# A Nanobody Against a Bacterial DUF6883 Domain

A histidine on one of the target's helices lay at the heart of this site, surrounded by nanobody side chains. Basic residues flanked it, and a stretch of largely nonpolar strand surface lay beyond. The target was a bacterial DUF6883 domain-containing protein. Every structure and every conclusion about binding here came from computation, not measurement.

Target sequence: MMNQLPNYEPAVIEDSKLVDYALNPNNERGQHKAQVFARSLGFDLSNWERLKREILIGLPMHEAASISETDFGRKCEVVIDITGPNGRTVPVKTIWQYDRLADGAFADAPRLVTMYIV

Starting nanobody: QVQLQESGGGLVQAGGSLRLSCAASGSIEDFDMMGWYRQAPGKQREFVAISLPVFTNYAGSVKGRFTISRDNAKNTVYLQMNSLEPEDTAVYYCNVEISWPNYWGQGTQVTVSA

Computed backbone of the complex, before any changes:
């Protein structure tokens, strides 16, 4: 019995977090993450849309786990097996936040707030 | 909400050693990247060392002399700096990724005298 990420269908990935950070070899901090994604899966700036697509397609296929609740929101993790352009498959931990709104309720749709190969 | 506290900086003669620590508090979540950057006066901040779950790397100028390690139970990252040279003089900052964006420490001064 699979415990899917609640409301995963409208999940949000901000494109700039992939293009300007996680896959960008010229970003001061993100360059190291970019190197790992390129080496492990073959993702880079030329194919970043495929990584976004693979995350979203894989998201309902894997178990979600609650990890924390803060003033900023509620966080869950989903570890997704992603097959990259280089043909390799590795587990990618994705962290999702339901943002806490001004009225104290949580946003309906989760937003990707980090990811990394484990 | 994450607070980073660097320690271990100071004045040391060339050839000496220092061990920097950066303790993260205010979150119980796992950290992805934990690393060290440095900035000398009048220069841009530069990468020193990084620890990711499946990857460790160093700037070429410090490889073989510096060693990064992490204690995930304490949310602490360390930088062991051996064979220090005057060119290593800088403010050293830790940086961690829990969520986008990253968190920076306030910095710790390392001064290496000839």
């Amino acid at each position: 019995m699979m415990n899917q990420l609640p409301n995963y269908e409208p999940a949000v990935i901000e494109d700039s977090k992939l293009v300007d950070y996680a896959l960008n070899p010229n970003n001061e901090r993100g360059q190291h993450k970019a190197q790992v994604f390129a080496r492990s899966l073959g993702f880079d700036l030329s194919n970043w849309e495929r990584l976004k697509r693979e995350i979203l397609i894989g998201l309902p296929m894997h178990e979600a786990a609650s990890i924390s609740e803060t003033d900023f929101g509620r966080k869950c993790e989903v570890v997704i097996d992603i097959t990259g352009p280089n043909g390799r498959t590795v587990p990618v931990k994705t962290i999702w936040q339901y943002d806490r709104l001004a009225d104290g309720a949580f946003a309906d749709a989760p937003r990707l707030v980090t990811m990394y190969i484990v | 909400q994450v607070q980073l506290q660097e320690s271990g900086g100071g004045l040391v003669q060339a050839g000496g050693s220092l061990r920097l620590s950066c303790a993260a508090s205010g979150s119980i979540e796992d950290f992805d990247m934990m690393g060290w950057y440095r900035q000398a006066p009048g220069k841009q901040r530069e990468f020193v060392a990084i620890s990711l779950p499946v990857f460790t790397n160093y700037a070429g100028s410090v490889k073989g002399r510096f060693t990064i390690s992490r204690d995930n139970a304490k949310n602490t990252v360390y930088l062991q700096m051996n064979s220090l040279e005057p060119e290593d003089t800088a403010v050293y900052y830790c940086n961690v990724e829990i969520s986008w964006p990253n968190y920076w420490g306030q910095g710790t001064q390392v001064t290496v005298s000839a």

Residues are numbered sequentially along each chain, without an antibody numbering scheme. Each variant carried two nanobody mutations and was compared with the incumbent, the best design up to that point. Neither mutation was ever tried alone, so explanations are inferences.

## The charged rim and the histidine

Engineered into the starting design, D30R and N102Q were predicted to loosen binding greatly. The variant could not be placed reliably on the target. In CDR1, D30 had formed a salt bridge with target K93, which arginine would probably repel. In CDR3, N102 had hydrogen-bonded to target Y21 and R29, a geometry that the longer glutamine might not reproduce.

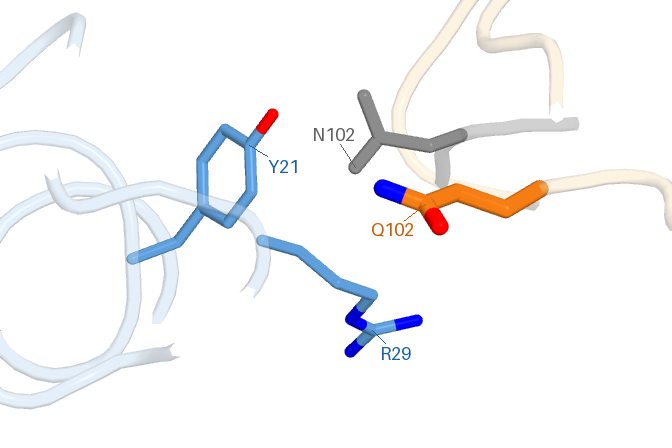
N102Q beside target Y21 and R29, with the old side chain gray, the new one orange and target residues blue. Dashes in these pictures mark polar contacts in a single prediction; the discussion ignores those that don't recur across predictions.

Carrying L52W and N102S, the nanobody bound far worse than the incumbent in the prediction. Its position became uncertain. L52, in CDR2, had rested against the target's histidine, H32, where tryptophan may have been too bulky. Serine may have been too short for the hydrogen bonds of N102.

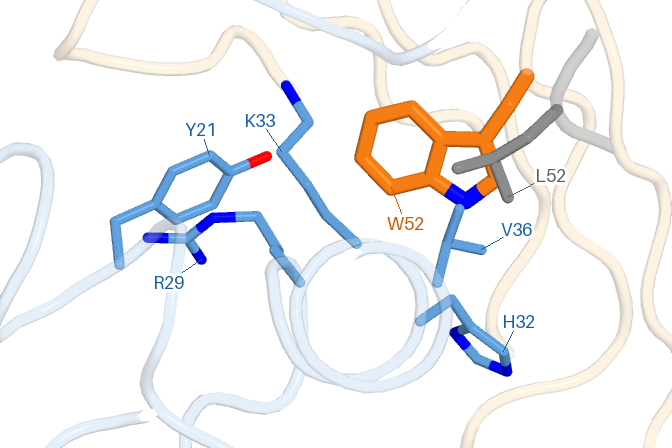
L52W among target Y21, R29, H32, K33 and V36.

The L52F/W100L variant was set against the incumbent, and its computed binding was far inferior. No dependable complex emerged. W100, in CDR3, had lain against target K17, Y21 and L112 through M115, hydrogen-bonding to T114 and pairing its backbone with V113. Leucine offered neither the broad indole surface nor its hydrogen-bond donor, while phenylalanine added bulk beside target H32.

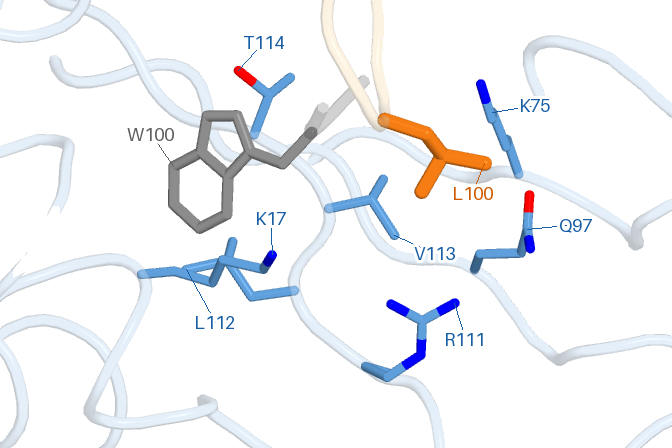
W100L, overlaid on the earlier pose, near target K17, L112, V113 and T114.

D32F with L52G was expected to weaken the complex severely. The binding mode was again unresolved. Nanobody D32, in CDR1, had paired with target K33 and touched Y116. Phenylalanine could not supply that charge, and glycine removed a side chain from the wall around the histidine.

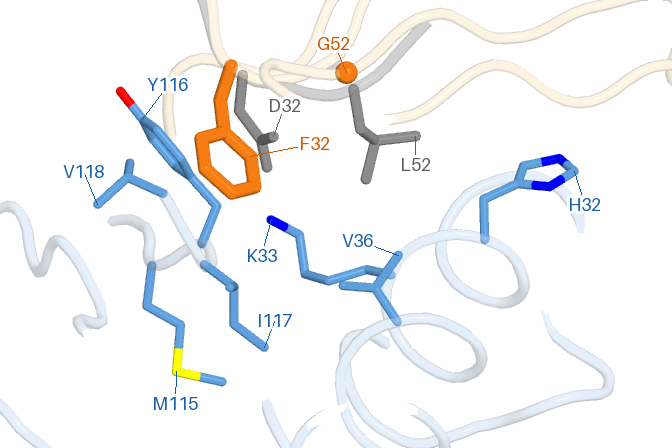
D32F and L52G, overlaid on the earlier pose, near target H32, K33 and Y116.

## The strands and the C-terminal tail

Introducing D30V and V54T loosened predicted binding. V30 exchanged the salt bridge for nonpolar contact with target I95 and Y116. In CDR2, V54 had nestled against the target's terminal I117 and V118, with a backbone hydrogen bond to R39, whereas T54 only grazed the patch. A hydroxyl probably suited this greasy surface poorly. Nanobody E97 also lost its hydrogen bond to target T114.

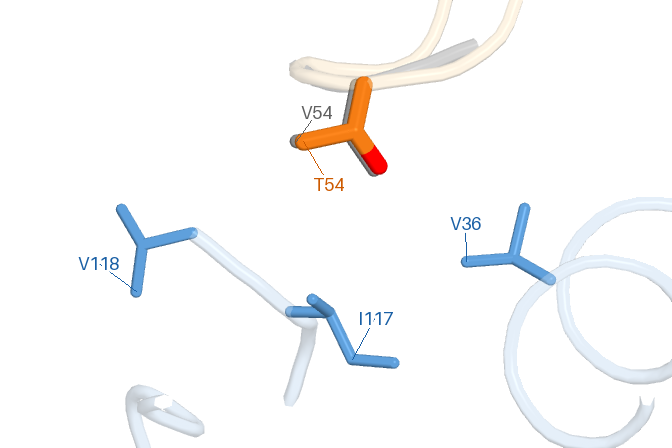
V54T beside target V36, I117 and V118.

With N57V and S99R, the modelled nanobody bound far worse than the incumbent. It found no convincing orientation. N57, in CDR2, had only brushed target Q35, but S99, in CDR3, had hydrogen-bonded to target K75 and touched V113. Arginine would have brought a long, positive side chain next to that lysine.

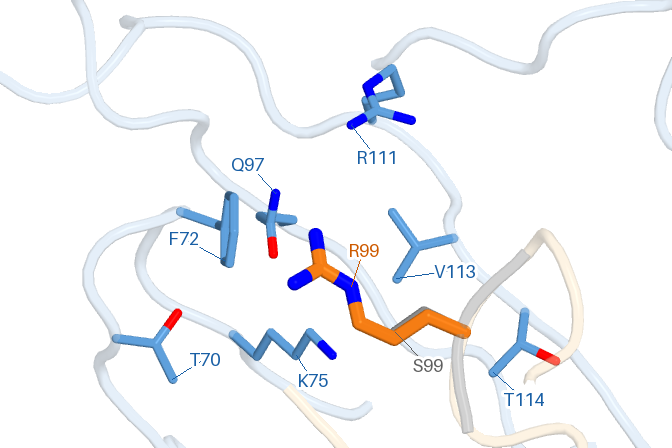
S99R, overlaid on the earlier pose, near target K75, R111 and V113.

Compared with the incumbent, the D30Y/F55L variant showed superior predicted binding. Y30 gave up the salt bridge and spread across target I67, I95, T114 and Y116, suggesting that this strand surface suited a broad ring. In CDR2, L55 kept the contacts of F55 with target Q35 and V36 but let go of R39. Nanobody N57 gained a hydrogen bond to target Q35, and V54 gained target V36 while losing V118. Both mutations were carried forward in the new incumbent.

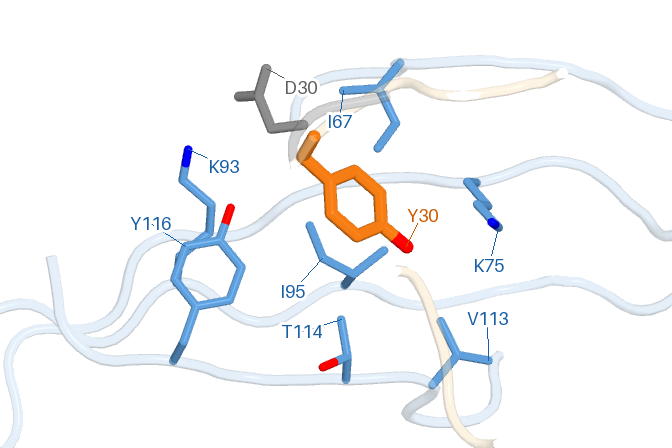
D30Y against target I67, K93, I95, T114 and Y116.

P53H and N57D, both in CDR2, were expected to weaken the complex. H53 touched target Y116, as proline had. N57 had been hydrogen-bonding to target H32 and Q35, but D57 scarcely reached the histidine, perhaps because aspartate lacks the amide's donor group. Nanobody L55 also lost contact with target Q35, and N102 its hydrogen bond to target R29.

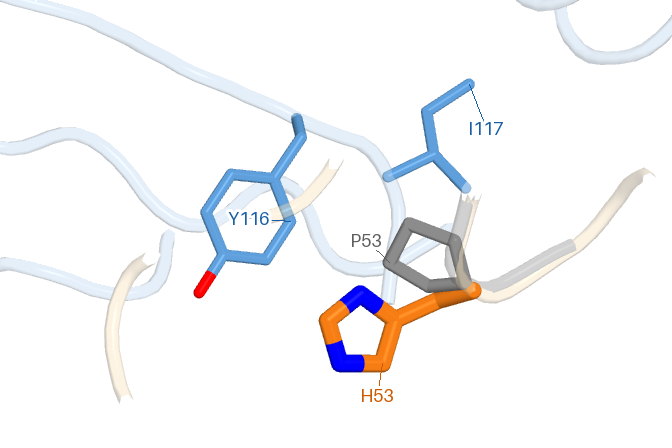
P53H beside target Y116 and I117.

Built into the incumbent, V54L and S99T tightened binding in the prediction. L54 retained target V36 and I117 and recovered V118, consistent with a longer nonpolar side chain covering the patch more fully. S99 by then touched only target V113, whereas T99, with its extra methyl group, also met K75. Nanobody P53 shifted from target Y116 to V118, and E29 gained contact with target I67. This variant became the incumbent.

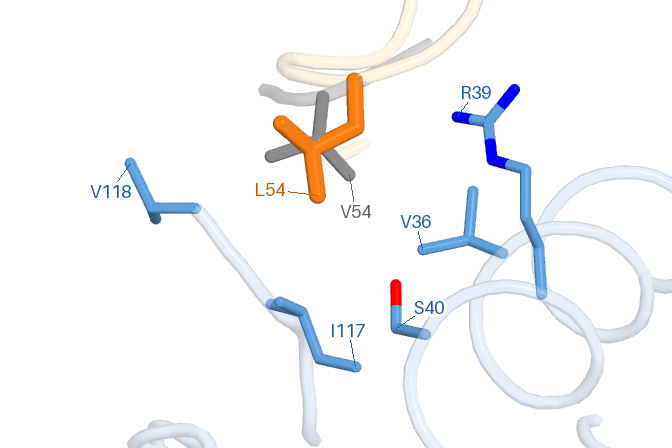
V54L among target V36, R39, S40, I117 and V118.

## The helical face

Carrying I98K and N102L, the nanobody was computed to bind far worse than the incumbent. No trustworthy arrangement was found. I98, in CDR3, had made only glancing contact with target T114, so its contacts explained little, though lysine added positive charge near a basic surface. Leucine could not replace the hydrogen bonds from N102 to target Y21 and R29.

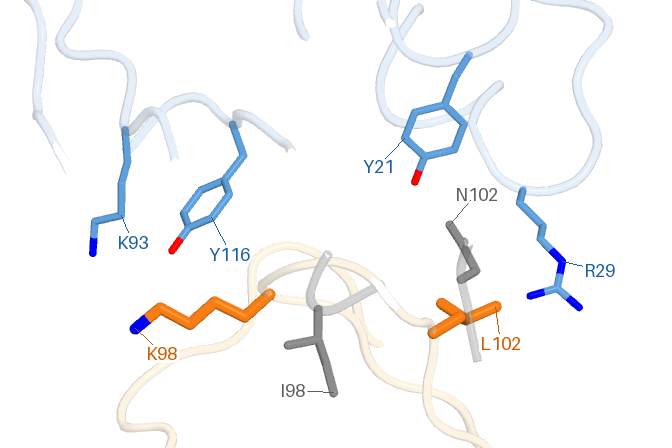
N102L and I98K near target Y21, R29, K93 and Y116.

Against the incumbent, the predicted binding of the L52A/L55Y variant was far inferior. Its placement remained unsettled. Both leucines had touched target H32, and L55 also covered Q35 and V36. Alanine may have left a gap, while tyrosine demanded more room against the helix. Size alone was a doubtful explanation, since the starting design had accommodated F55.

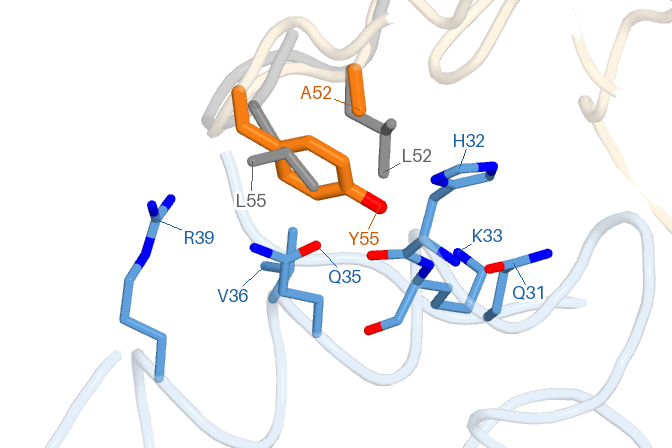
L55Y and L52A, overlaid on the earlier pose, near target H32, Q35 and V36.

D32E with N57F was expected to weaken the complex greatly. E32 kept its charge and its contact with target Y116, but paired with K93 instead of K33. F57 lay against target H32, Q35 and V36 without the asparagine's hydrogen bonds. Nanobody Y30 lost target Y116, and L54 lost V36. The added nonpolar contact apparently did not make up for the disturbed polar pairings.

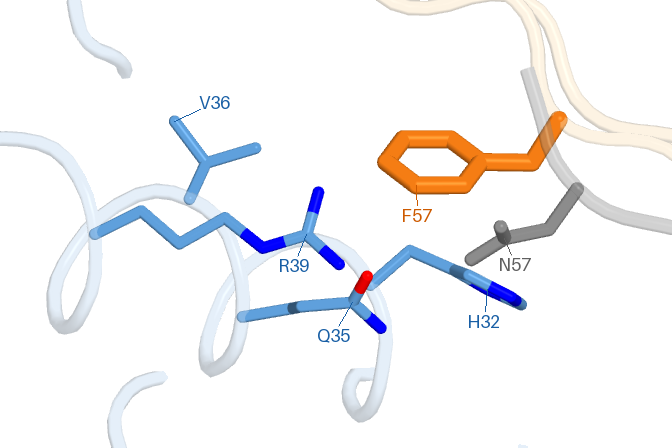
N57F against target H32, Q35, V36 and R39.

Engineered into the incumbent, I50L and E97M sharply loosened predicted binding. The complex could not be modelled with confidence. E97, in CDR3, had formed a salt bridge with target K33 and a hydrogen bond with Y21, neither of which methionine could be expected to maintain. Leucine also changed the branching of I50, a CDR2 residue bordering target H32.

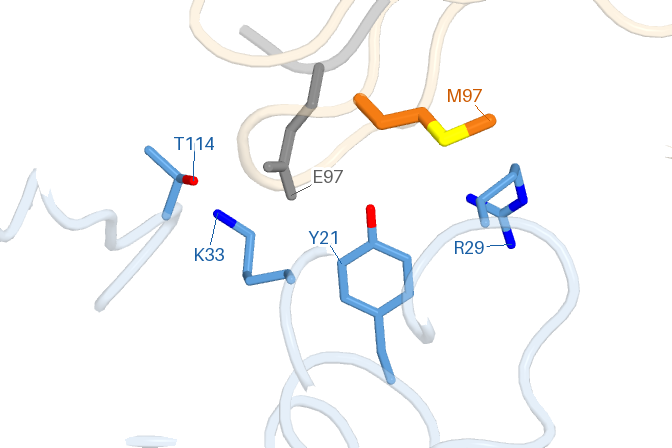
E97M, overlaid on the earlier pose, near target Y21, R29, K33 and T114.

## Rings and branched side chains at the core

Bearing Y30L and W100M, the nanobody bound far worse than the incumbent in the model. L30 held no steady contact with the target, and M100 only skimmed target K17 and F72, losing the tryptophan's packing and hydrogen bonds. Nanobody M33 and N95 also slipped from target H32 and R29, respectively. Removing both rings seemed to unsettle the wider interface.

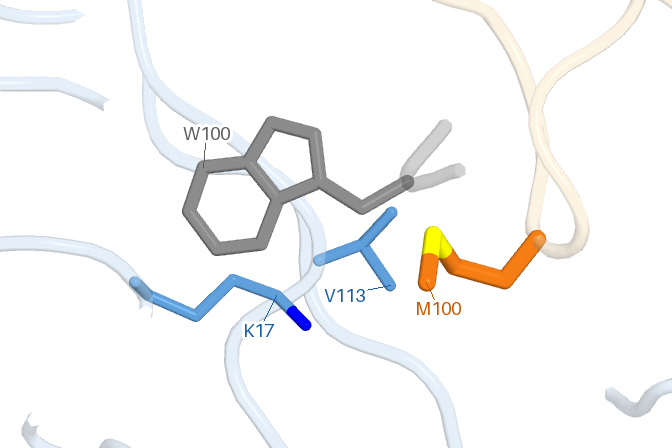
W100M near target K17 and V113, with the old binder overlaid on the new pose.

When the I50L/L52I variant was weighed against the incumbent, its computed binding was far inferior. No credible docking geometry remained. Both original residues had touched target H32, and the swap preserved size and hydrophobicity while moving the branch points. The fit around the histidine, or the conformation of CDR2, therefore appeared sensitive to exact shape.

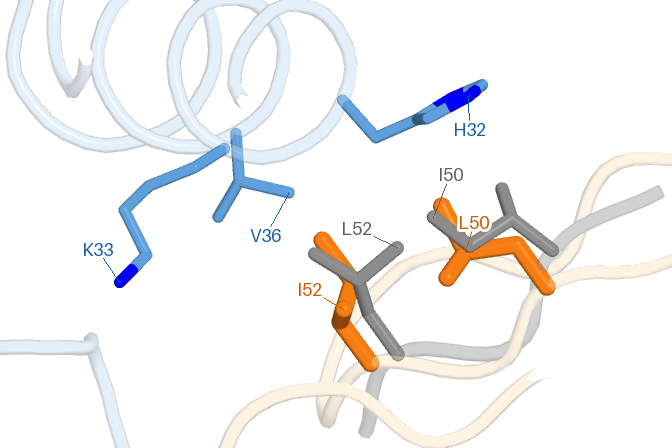
L52I and I50L beside target H32, K33 and V36.

Y30F and T99I were expected to weaken the complex substantially. Of the tyrosine's target partners, F30 kept only Y116, while I99 kept target V113 but lost K75. Nanobody P53 also parted from target V118. Each mutation removed a hydroxyl, but neither hydroxyl had shown a hydrogen bond to the target, so the contacts did not fully explain the size of the loss.

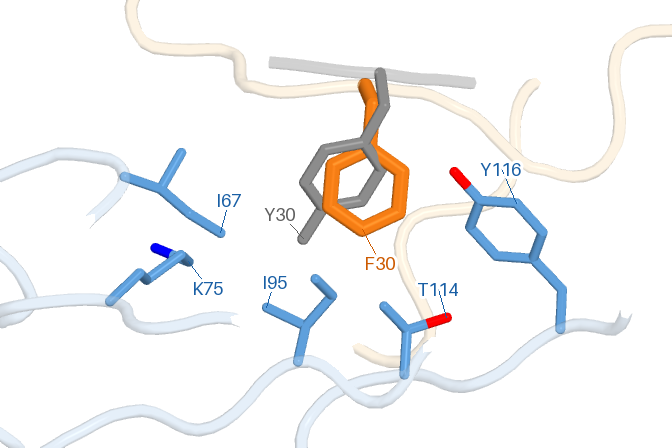
Y30F near target I67, K75, I95, T114 and Y116.

## The assembled interface

The best design combined D30Y, V54L, F55L and S99T. It was predicted to bind far better than the starting nanobody, with a confidently modelled interface.

Final nanobody: QVQLQESGGGLVQAGGSLRLSCAASGSIEYFDMMGWYRQAPGKQREFVAISLPLLTNYAGSVKGRFTISRDNAKNTVYLQMNSLEPEDTAVYYCNVEITWPNYWGQGTQVTVSA

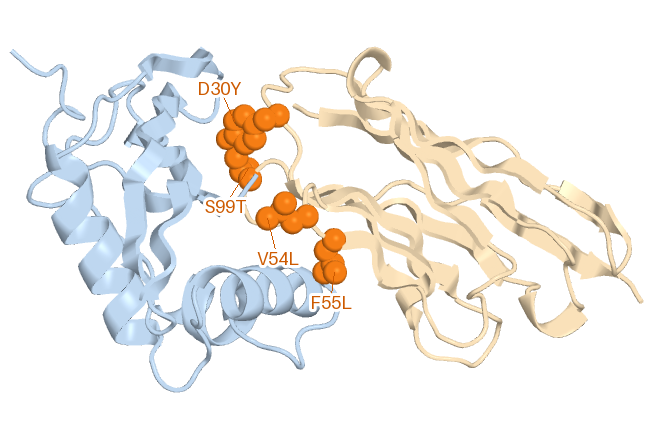
The whole final complex, with the target pale blue, the binder pale orange and side chains that differ from the start as orange spheres.

On the target's strands, the predictions favored a broad tyrosine at nanobody position 30, a small threonine at 99 and the retained W100, which combined extensive packing with hydrogen bonds. Around target H32, they favored keeping I50 and L52 in their exact shapes, with L55 along the helix and L54 reaching the nonpolar tail. The polar anchors were nanobody D32 and E97, both paired with target K33, and the short amides N57, bonded to target H32 and Q35, and N102, bonded to target Y21 and R29. Framework Y37 and W104 covered target E28 and R29.

Within the limits of paired mutations, the predictions argued against adding positive charge near the target's lysines, placing a polar group at nanobody position 54, reshaping L52, or replacing W100 and the polar anchors, even with close chemical relatives.